Substitutions in a nanobody directed at a ParE-like toxin

The site posed a problem of mixed chemistry: on a mostly helical surface, hydrophobic side chains lay among acids and lysines, so a binder had to cover nonpolar patches without stranding the charges beside them. The target was a ParE-like toxin from a type II ParDE toxin-antitoxin system of Bacteroidota, and the binder was a nanobody. All structures and binding outcomes here were computed, and none was measured in an experiment.

Target sequence: MIVFDFELNYFEEVERDIDEAKLWYYEQSPDTDLEERFAKAIKEIILKIQKNPFIYSPIFKNIRIAHPKIFPYGVHFYIEEDIKQITIVAILHNKQDRTKLKKRL

Starting nanobody: EVQLVESGGGVVQPGRSLRLSCAASGFTLKLYTIHWVRQAPGKGLEWIGNIGFLGGTQYNPSLKSLVTISRDDSTNTLYLQMNSLRAEDTAIYYCARIPGVSALGYSGYWGKGTLVTVSS

Structure prediction before any mutation:
């Protein structure tokens, strides 16, 4: 497996994307570990992106999507090879309209 | 059992620095947004700042130049570094795990607090 040394960056809206999803899972089952499991799945897929971002093909322009296991979300990102950076731009539910993503780009 | 325990408070002279600790048990700290909040004598709660899921920090604009929040994942511990302390920084300092949207909801897990007294 090829491992790259890309640095991760995030749009400021991404922390809000995560907080909104976590709150929703908390509200569905406040006495369960769903919120924590979602958070762990997001951490894991972000790490996979960092280790080999190129296995995820672009879907439009230079934006790629990676999906965590189990949870119906997509982590949207682009790569800047020449400065060795990956920028995560959105974490959206699979049923969400891509209008939210387009407004950020 | 989810627990948060603050420590490192005490009496300090004005102008000095102090680092507070918040030891978490029963959950993995880095998976949650954790807040620092303080309450001065006779006043309400004042939000100091937080550290989020991605490791980003946010601060109360009135305190931004005086405080730094950090996290040590290996010890499951949160820190509040306070610099250039003033008499008005005398307060009980709390760390709290609050569901992401509302400190006003009172729901969540709070420590018992640690007292900081800034006095000559």
């Amino acid at each position: 497996m090829i491992v790259f040394d890309f640095e991760l960056n995030y749009f400021e809206e991404v922390e809000r994307d995560i907080d909104e999803a976590k709150l929703w899972y908390y509200e569905q089952s406040p006495d369960t570990d769903l919120e924590e499991r979602f958070a762990k799945a997001i951490k894991e897929i972000i790490l996979k992106i960092q280790k080999n971002p190129f296995i995820y093909s672009p879907i439009f322009k230079n934006i790629r999507i990676a999906h965590p296991k189990i949870f119906p979300y997509g982590v949207h990102f682009y790569i800047e090879e020449d400065i060795k950076q990956i920028t995560i731009v959105a974490i959206l539910h699979n049923k969400q309209d891509r209008t939210k993503l387009k407004k950020r780009l | 059992e989810v627990q948060l325990v603050e420590s490192g408070g005490g009496v300090v002279q004005p102008g000095r620095s102090l680092r507070l600790s918040c030891a978490a048990s029963g959950f993995t700290l880095k998976l949650y947004t954790i807040h620092w909040v303080r309450q001065a004598p006779g006043k309400g709660l004042e939000w100091i700042g937080n550290i989020g899921f991605l490791g980003g920090t946010q601060y109360n604009p009135s305190l931004k130049s005086l405080v730094t929040i950090s996290r040590d994942d290996s010890t499951n511990t949160l820190y509040l570094q306070m610099n250039s302390l003033r008499a008005e920084d005398t307060a009980i300092y709390y760390c709290a795990r609050i569901p992401g949207v509302s400190a006003l909801g009172y729901s969540g897990y709070w420590g018992k607090g640690t007292l900081v007294t800034v006095s000559s």

Residues were numbered sequentially along each chain, without an antibody scheme. In the starting model, Leu31 of the binder's CDR1 loop rested on target Glu36, Ala39, Lys40 and Lys43. In CDR2, Phe53 and Leu54 shared a hydrophobic patch around target Ile18, while Pro99 of CDR3 touched target Tyr26.

The first mutant, T28E/K30Y/L54F/G100I, came out ahead in the prediction and became the current lead. Phe54 kept leucine's contacts with target Tyr10, Val14, Glu15 and Ile18 and also reached Ile46 and Ile91, suggesting that the ring filled the patch more fully. Tyr30 lay against target Lys43, which the like-charged lysine had only grazed, and Ile100 met target Leu23. Glu28 stayed peripheral. No single substitution could be credited.

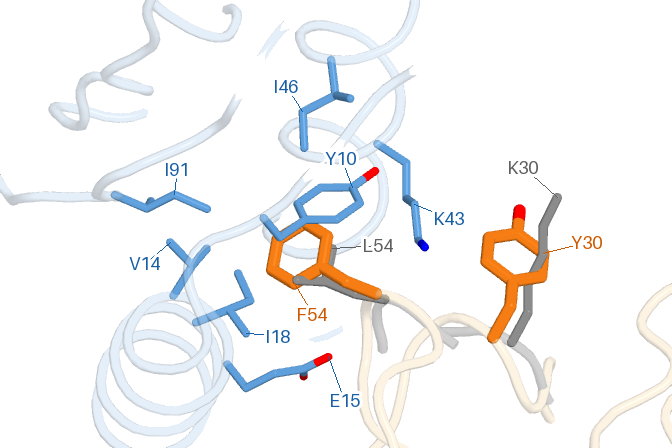
L54F and K30Y near target Tyr10, Lys43, Ile46 and Ile91, with old side chains gray, new ones orange and target residues blue. Here and below, any dashes link polar atoms that lie close in one sampled model; some don't hold up in repeat predictions, and the text doesn't count them.

With G52R/A103R the modelled interface improved, and this mutant became the current lead. Where Gly52 had hardly reached target Glu15, Arg52 lay along it and formed a salt bridge with target Glu12. Arg103 found no steady partner, so placing a cation beside these two acids was the likelier explanation.

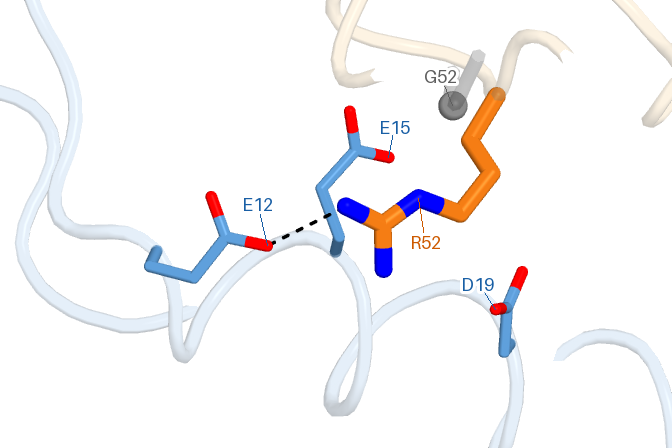
G52R beside target Glu12, Glu15 and Asp19.

Y32L/G55H was strongly disfavored by the calculation and was dropped. No reliable complex emerged, leaving only the old contacts as a guide. Leucine could not replace the hydrogen bond from Tyr32 to target Glu36, and histidine may have crowded the turn where the Gly55 backbone had bonded to target Glu15.

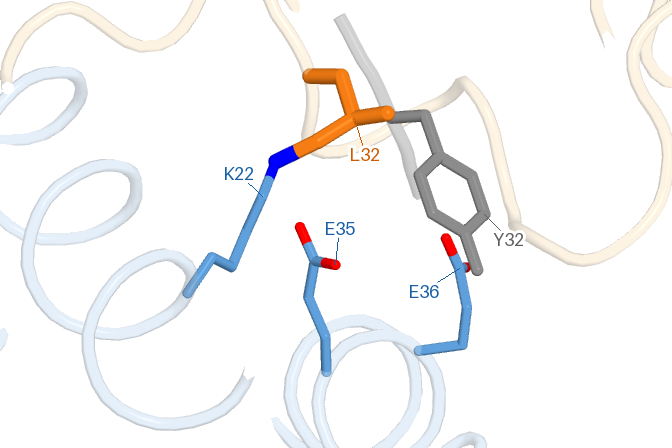
Y32L beside target Lys22, Glu35 and Glu36.

F54Y/I100K was predicted to weaken binding greatly, so the current lead stood. The binder could not be placed with confidence. Phe54 had contacted target Val14, Ile46 and Ile91, and Ile100 target Asp19 and Leu23. A hydroxyl and a charge were plausibly costly to bury against the nonpolar members of that group.

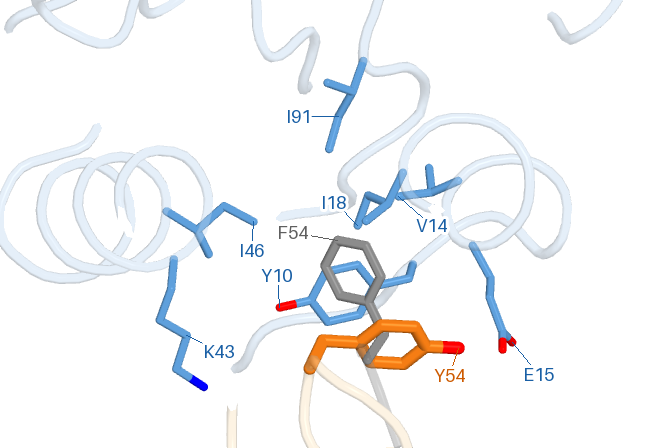
F54Y among target Tyr10, Val14, Ile46 and Ile91.

Y30R/G55I came out far behind in the prediction. Arg30 merely brushed target Lys40 and Lys43, giving up tyrosine's packing and bringing like charges together. Ile55 made no lasting contact, and the backbone hydrogen bonds from binder positions 55 and 56 to target Glu15 both disappeared, as though the branched side chain had distorted the turn.

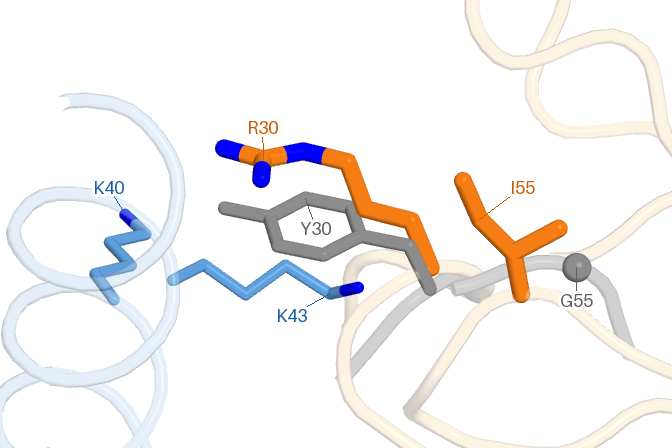
G55I and Y30R with target Lys40 and Lys43, the old binder laid onto the new pose.

Under Y30A/F54W/I100N/V101F the modelled interface deteriorated sharply. Trp54, although larger than phenylalanine, no longer reached target Ile46 or Ile91. Ala30 scarcely met target Lys43, Asn100 kept target Leu23 but lost Asp19, and Phe101 lost valine's contacts with target Leu23 and Tyr26. Backbone bonds from binder Phe53 and Gly55 to target Glu15 also broke, perhaps because the indole did not fit.

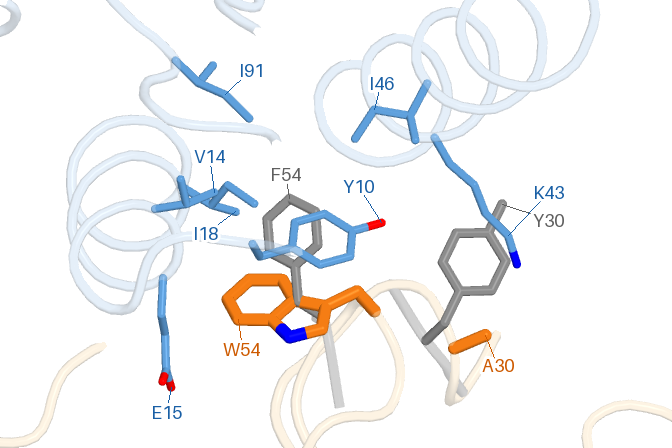
F54W and Y30A near target Tyr10, Lys43, Ile46 and Ile91.

Y30D/F53R/F54N/I100K was expected to be a much weaker binder, and its placement was uncertain. Phe53 had nestled among target Ile18, Ala39, Ile42 and Lys43, next to Phe54. Exchanging both rings for charged or polar groups probably removed the hydrophobic center of the interface, though the other substitutions also put packing at risk.

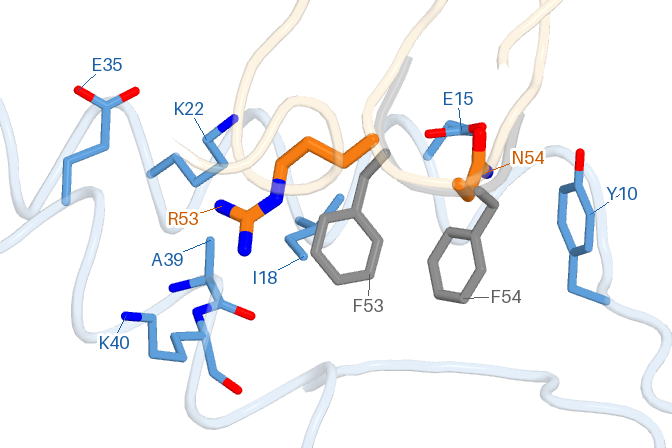
F54N and F53R laid onto the earlier design's pose, near target Tyr10, Glu15, Ile18 and Ala39.

The calculation also heavily disfavored L31D/R52N/F53K/I100H, which yielded no dependable structure. Aspartate put a negative charge where Leu31 had touched target Glu36 and Ala39, asparagine could not preserve the salt bridge to target Glu12, and positions 53 and 100 lost hydrophobic side chains. Any of these could have contributed.

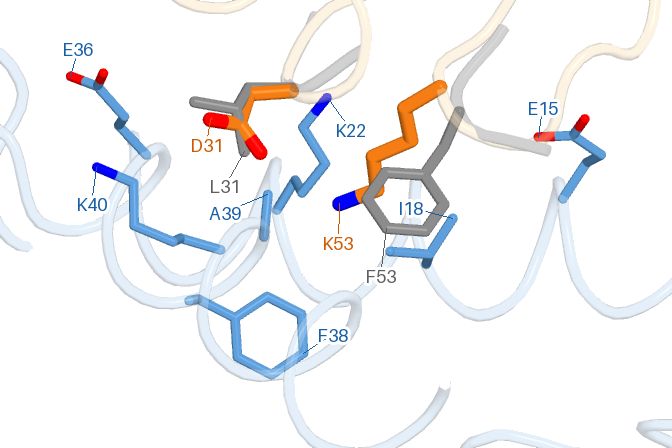
F53K and L31D laid onto the earlier design's pose, near target Ile18, Glu36, Ala39 and Lys40.

Y32Q/F53Y/G56H/V101Y fell far behind the current lead in the prediction. Gln32 preserved the hydrogen bond to target Glu36, but Tyr53 left target Ala39, Ile42 and Lys43 and bonded to Asp19. His56 lost glycine's backbone bond to target Tyr10, Tyr101 lost target Leu23, and Arg52 traded target Glu12 for Glu15 and Asp19. The new polar contacts apparently did not repay the lost packing.

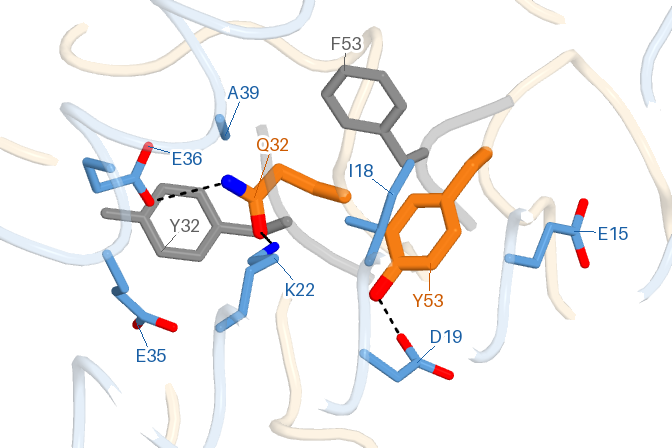
F53Y and Y32Q near target Ile18, Asp19, Glu36 and Ala39.

Y30E/F54I left predicted binding about the same and was not adopted. The binder shifted, and Ile54 touched only target Tyr10 and Ile18, while Arg52 lost its bridge to target Glu12. Glu30 gained a salt bridge and a backbone hydrogen bond with target Lys43, which may have offset those losses.

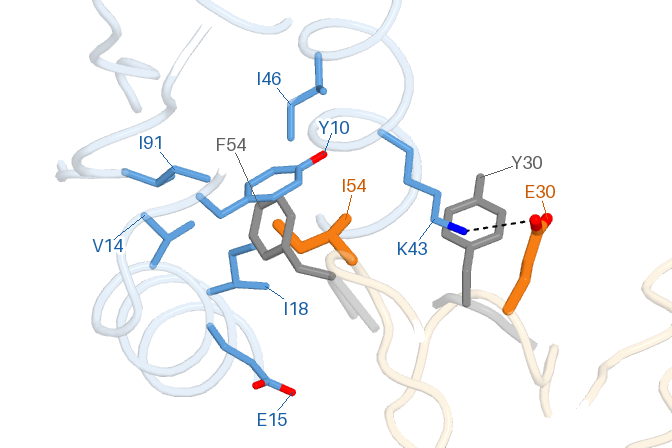
F54I and Y30E near target Tyr10, Ile18 and Lys43.

For L31D/F54Y, the prediction was much weaker binding, with no trustworthy arrangement of the chains. Both substitutions added polar oxygen where nonpolar side chains had sat, Leu31 against target Ala39 and Phe54 against target Ile46 and Ile91. Each had appeared in an earlier disfavored mutant, but neither had been tested alone.

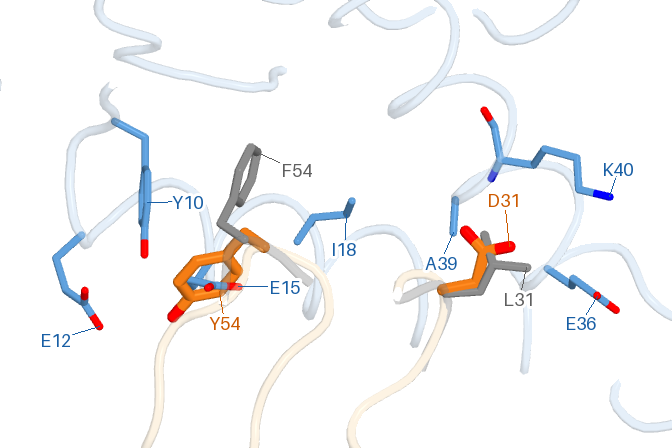
F54Y and L31D laid onto the earlier design's pose, near target Tyr10, Glu15, Glu36 and Ala39.

Y30W/Y32N/F54W/P99V was likewise disfavored by a wide margin in the calculation. The complex was too uncertain for its contacts to explain why. Pro99 had no steady partner in the current lead, so suspicion fell on the bulky tryptophans and on the loss of the Tyr32 ring from target Glu36.

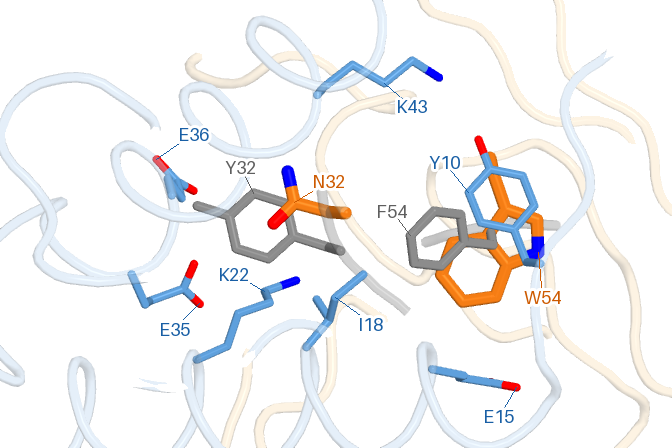
F54W and Y32N near target Tyr10, Glu15, Ile18 and Glu36.

Y30L/F53Y came out about level in the prediction, and the current lead was retained. Leu30 took over the packing against target Lys43. This time Tyr53 stayed in phenylalanine's place and added hydrogen bonds to the backbone of target Ala39 and Lys43. Tyrosine could therefore be accommodated, and its earlier displacement probably depended on the accompanying substitutions.

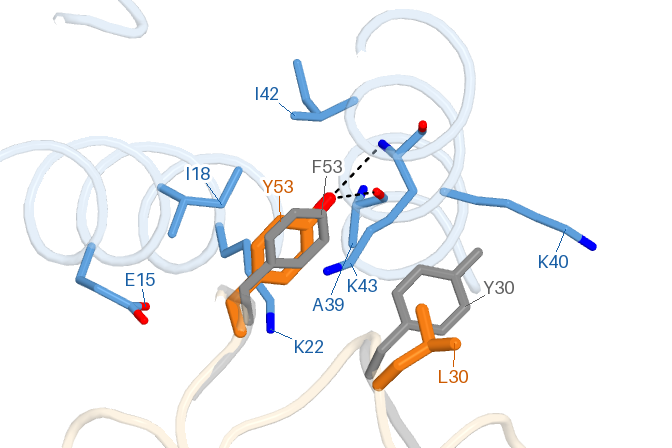
F53Y and Y30L near target Ile18, Ala39, Ile42 and Lys43.

F54L/G56K was predicted to weaken binding and was set aside. Returning to leucine regained target Ile18 but surrendered Ile46 and Ile91, consistent with a benefit from phenylalanine's reach. Lys56 bonded to the backbone of target Tyr10, but neither it nor Gly55 retained a backbone bond to target Glu15.

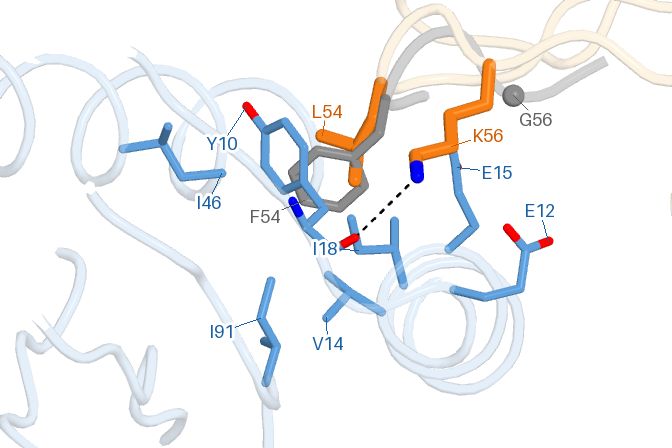
F54L and G56K near target Tyr10, Glu15, Ile46 and Ile91.

G55L/I100G made the modelled interface deteriorate severely. Leu55 leaned on target Tyr10 and Glu15 in place of glycine's hydrogen bond, the binder moved, and both Phe53 and Phe54 lost their backbone bonds to that glutamate. Gly100 gave up target Leu23. Once again, a side chain at position 55 seemed to unsettle the loop.

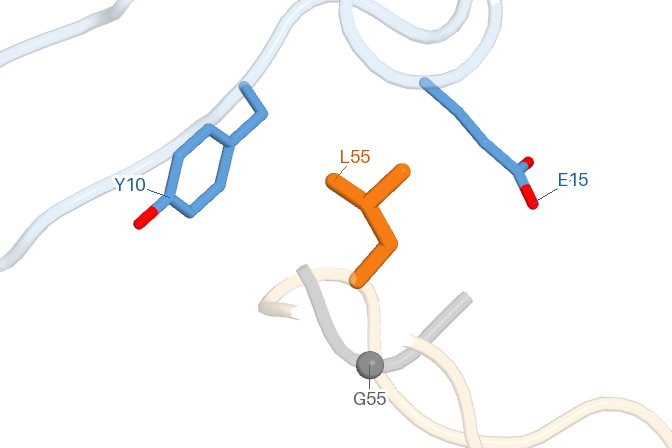
G55L beside target Tyr10 and Glu15.

Y32H/V101D was favored by the calculation and became the current lead. His32 kept both the hydrogen bond and the packing with target Glu36, and binder Arg97 gained a salt bridge to the same acid, possibly because the smaller ring left room. Asp101 kept valine's contact with target Tyr26 but not Leu23, so its own contacts offered no clear reason for the gain.

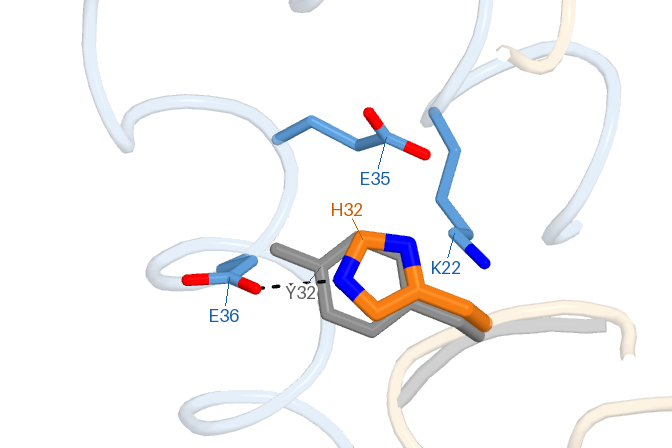
Y32H beside target Lys22, Glu35 and Glu36.

Against this new lead, Y30F/R52K/F54W/R97K was expected to bind far more weakly, and no convincing complex was found. Lysine preserved the charges at positions 52 and 97 but may have lacked arginine's reach and geometry for bridging to target Glu12 and Glu36. Tryptophan at position 54 was an equally plausible cause.

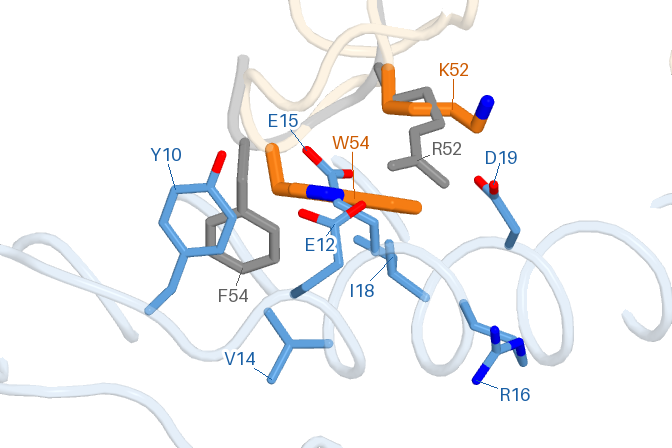
F54W and R52K laid onto the earlier design's pose, near target Tyr10, Glu12, Glu15 and Asp19.

Y30L/R52K/G55P/G56N came out behind in the prediction. Leu30 still rested on target Lys43, but Lys52 paired with target Asp19 instead of Glu12. Pro55, which has no amide hydrogen to donate, and Asn56 lost the glycines' backbone bonds to the target. The bridge from Arg97 to target Glu36 also vanished, and a new one from Glu28 to target Lys43 apparently did not compensate.

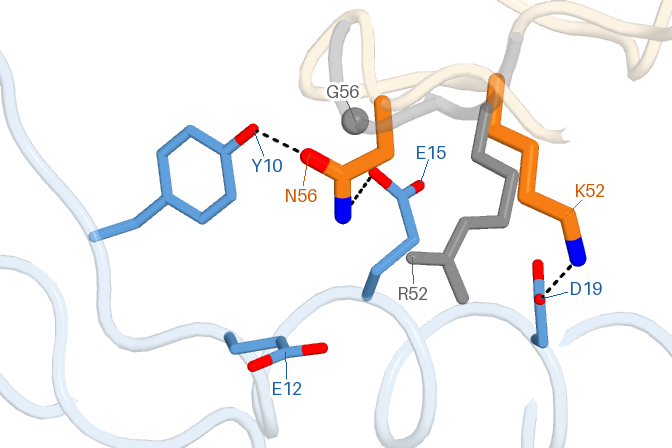
R52K and G56N near target Tyr10, Glu12, Glu15 and Asp19.

The best design overall thus carried T28E/K30Y/Y32H/G52R/L54F/G100I/V101D/A103R. Its interface was confidently modelled, and it came out far ahead of the starting nanobody in the prediction.

Final nanobody: EVQLVESGGGVVQPGRSLRLSCAASGFELYLHTIHWVRQAPGKGLEWIGNIRFFGGTQYNPSLKSLVTISRDDSTNTLYLQMNSLRAEDTAIYYCARIPIDSRLGYSGYWGKGTLVTVSS

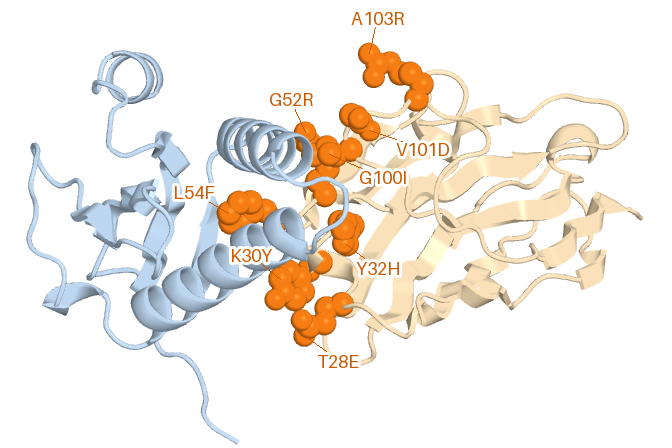
The final complex, with the target pale blue, the binder pale orange and side chains that differ from the start as orange spheres.

The predictions favored a hydrophobic center with polar partners around it, although substitutions always came in groups and individual roles remained inferences. At the center, binder Phe53 covered target Ile18, Ala39 and Ile42, and Phe54 spanned target Tyr10, Val14, Ile46 and Ile91. Leu31 and Ile100 extended the nonpolar packing, while Gly55 and Gly56 let the backbone bond to target Glu15. At the edges, the models favored Arg52 for target Glu12, His32 and Arg97 for target Glu36, and a residue at position 30 able to pack against or pair with target Lys43.

Tyrosine at binder position 53 and isoleucine at 54 were each tolerated in one combination, without predicted gain. The calculations argued against replacing either glycine of the turn, putting charge at 31 or 53, using tryptophan or a polar side chain at 54, shortening Arg52, or exchanging Ile100 for glycine or a polar residue.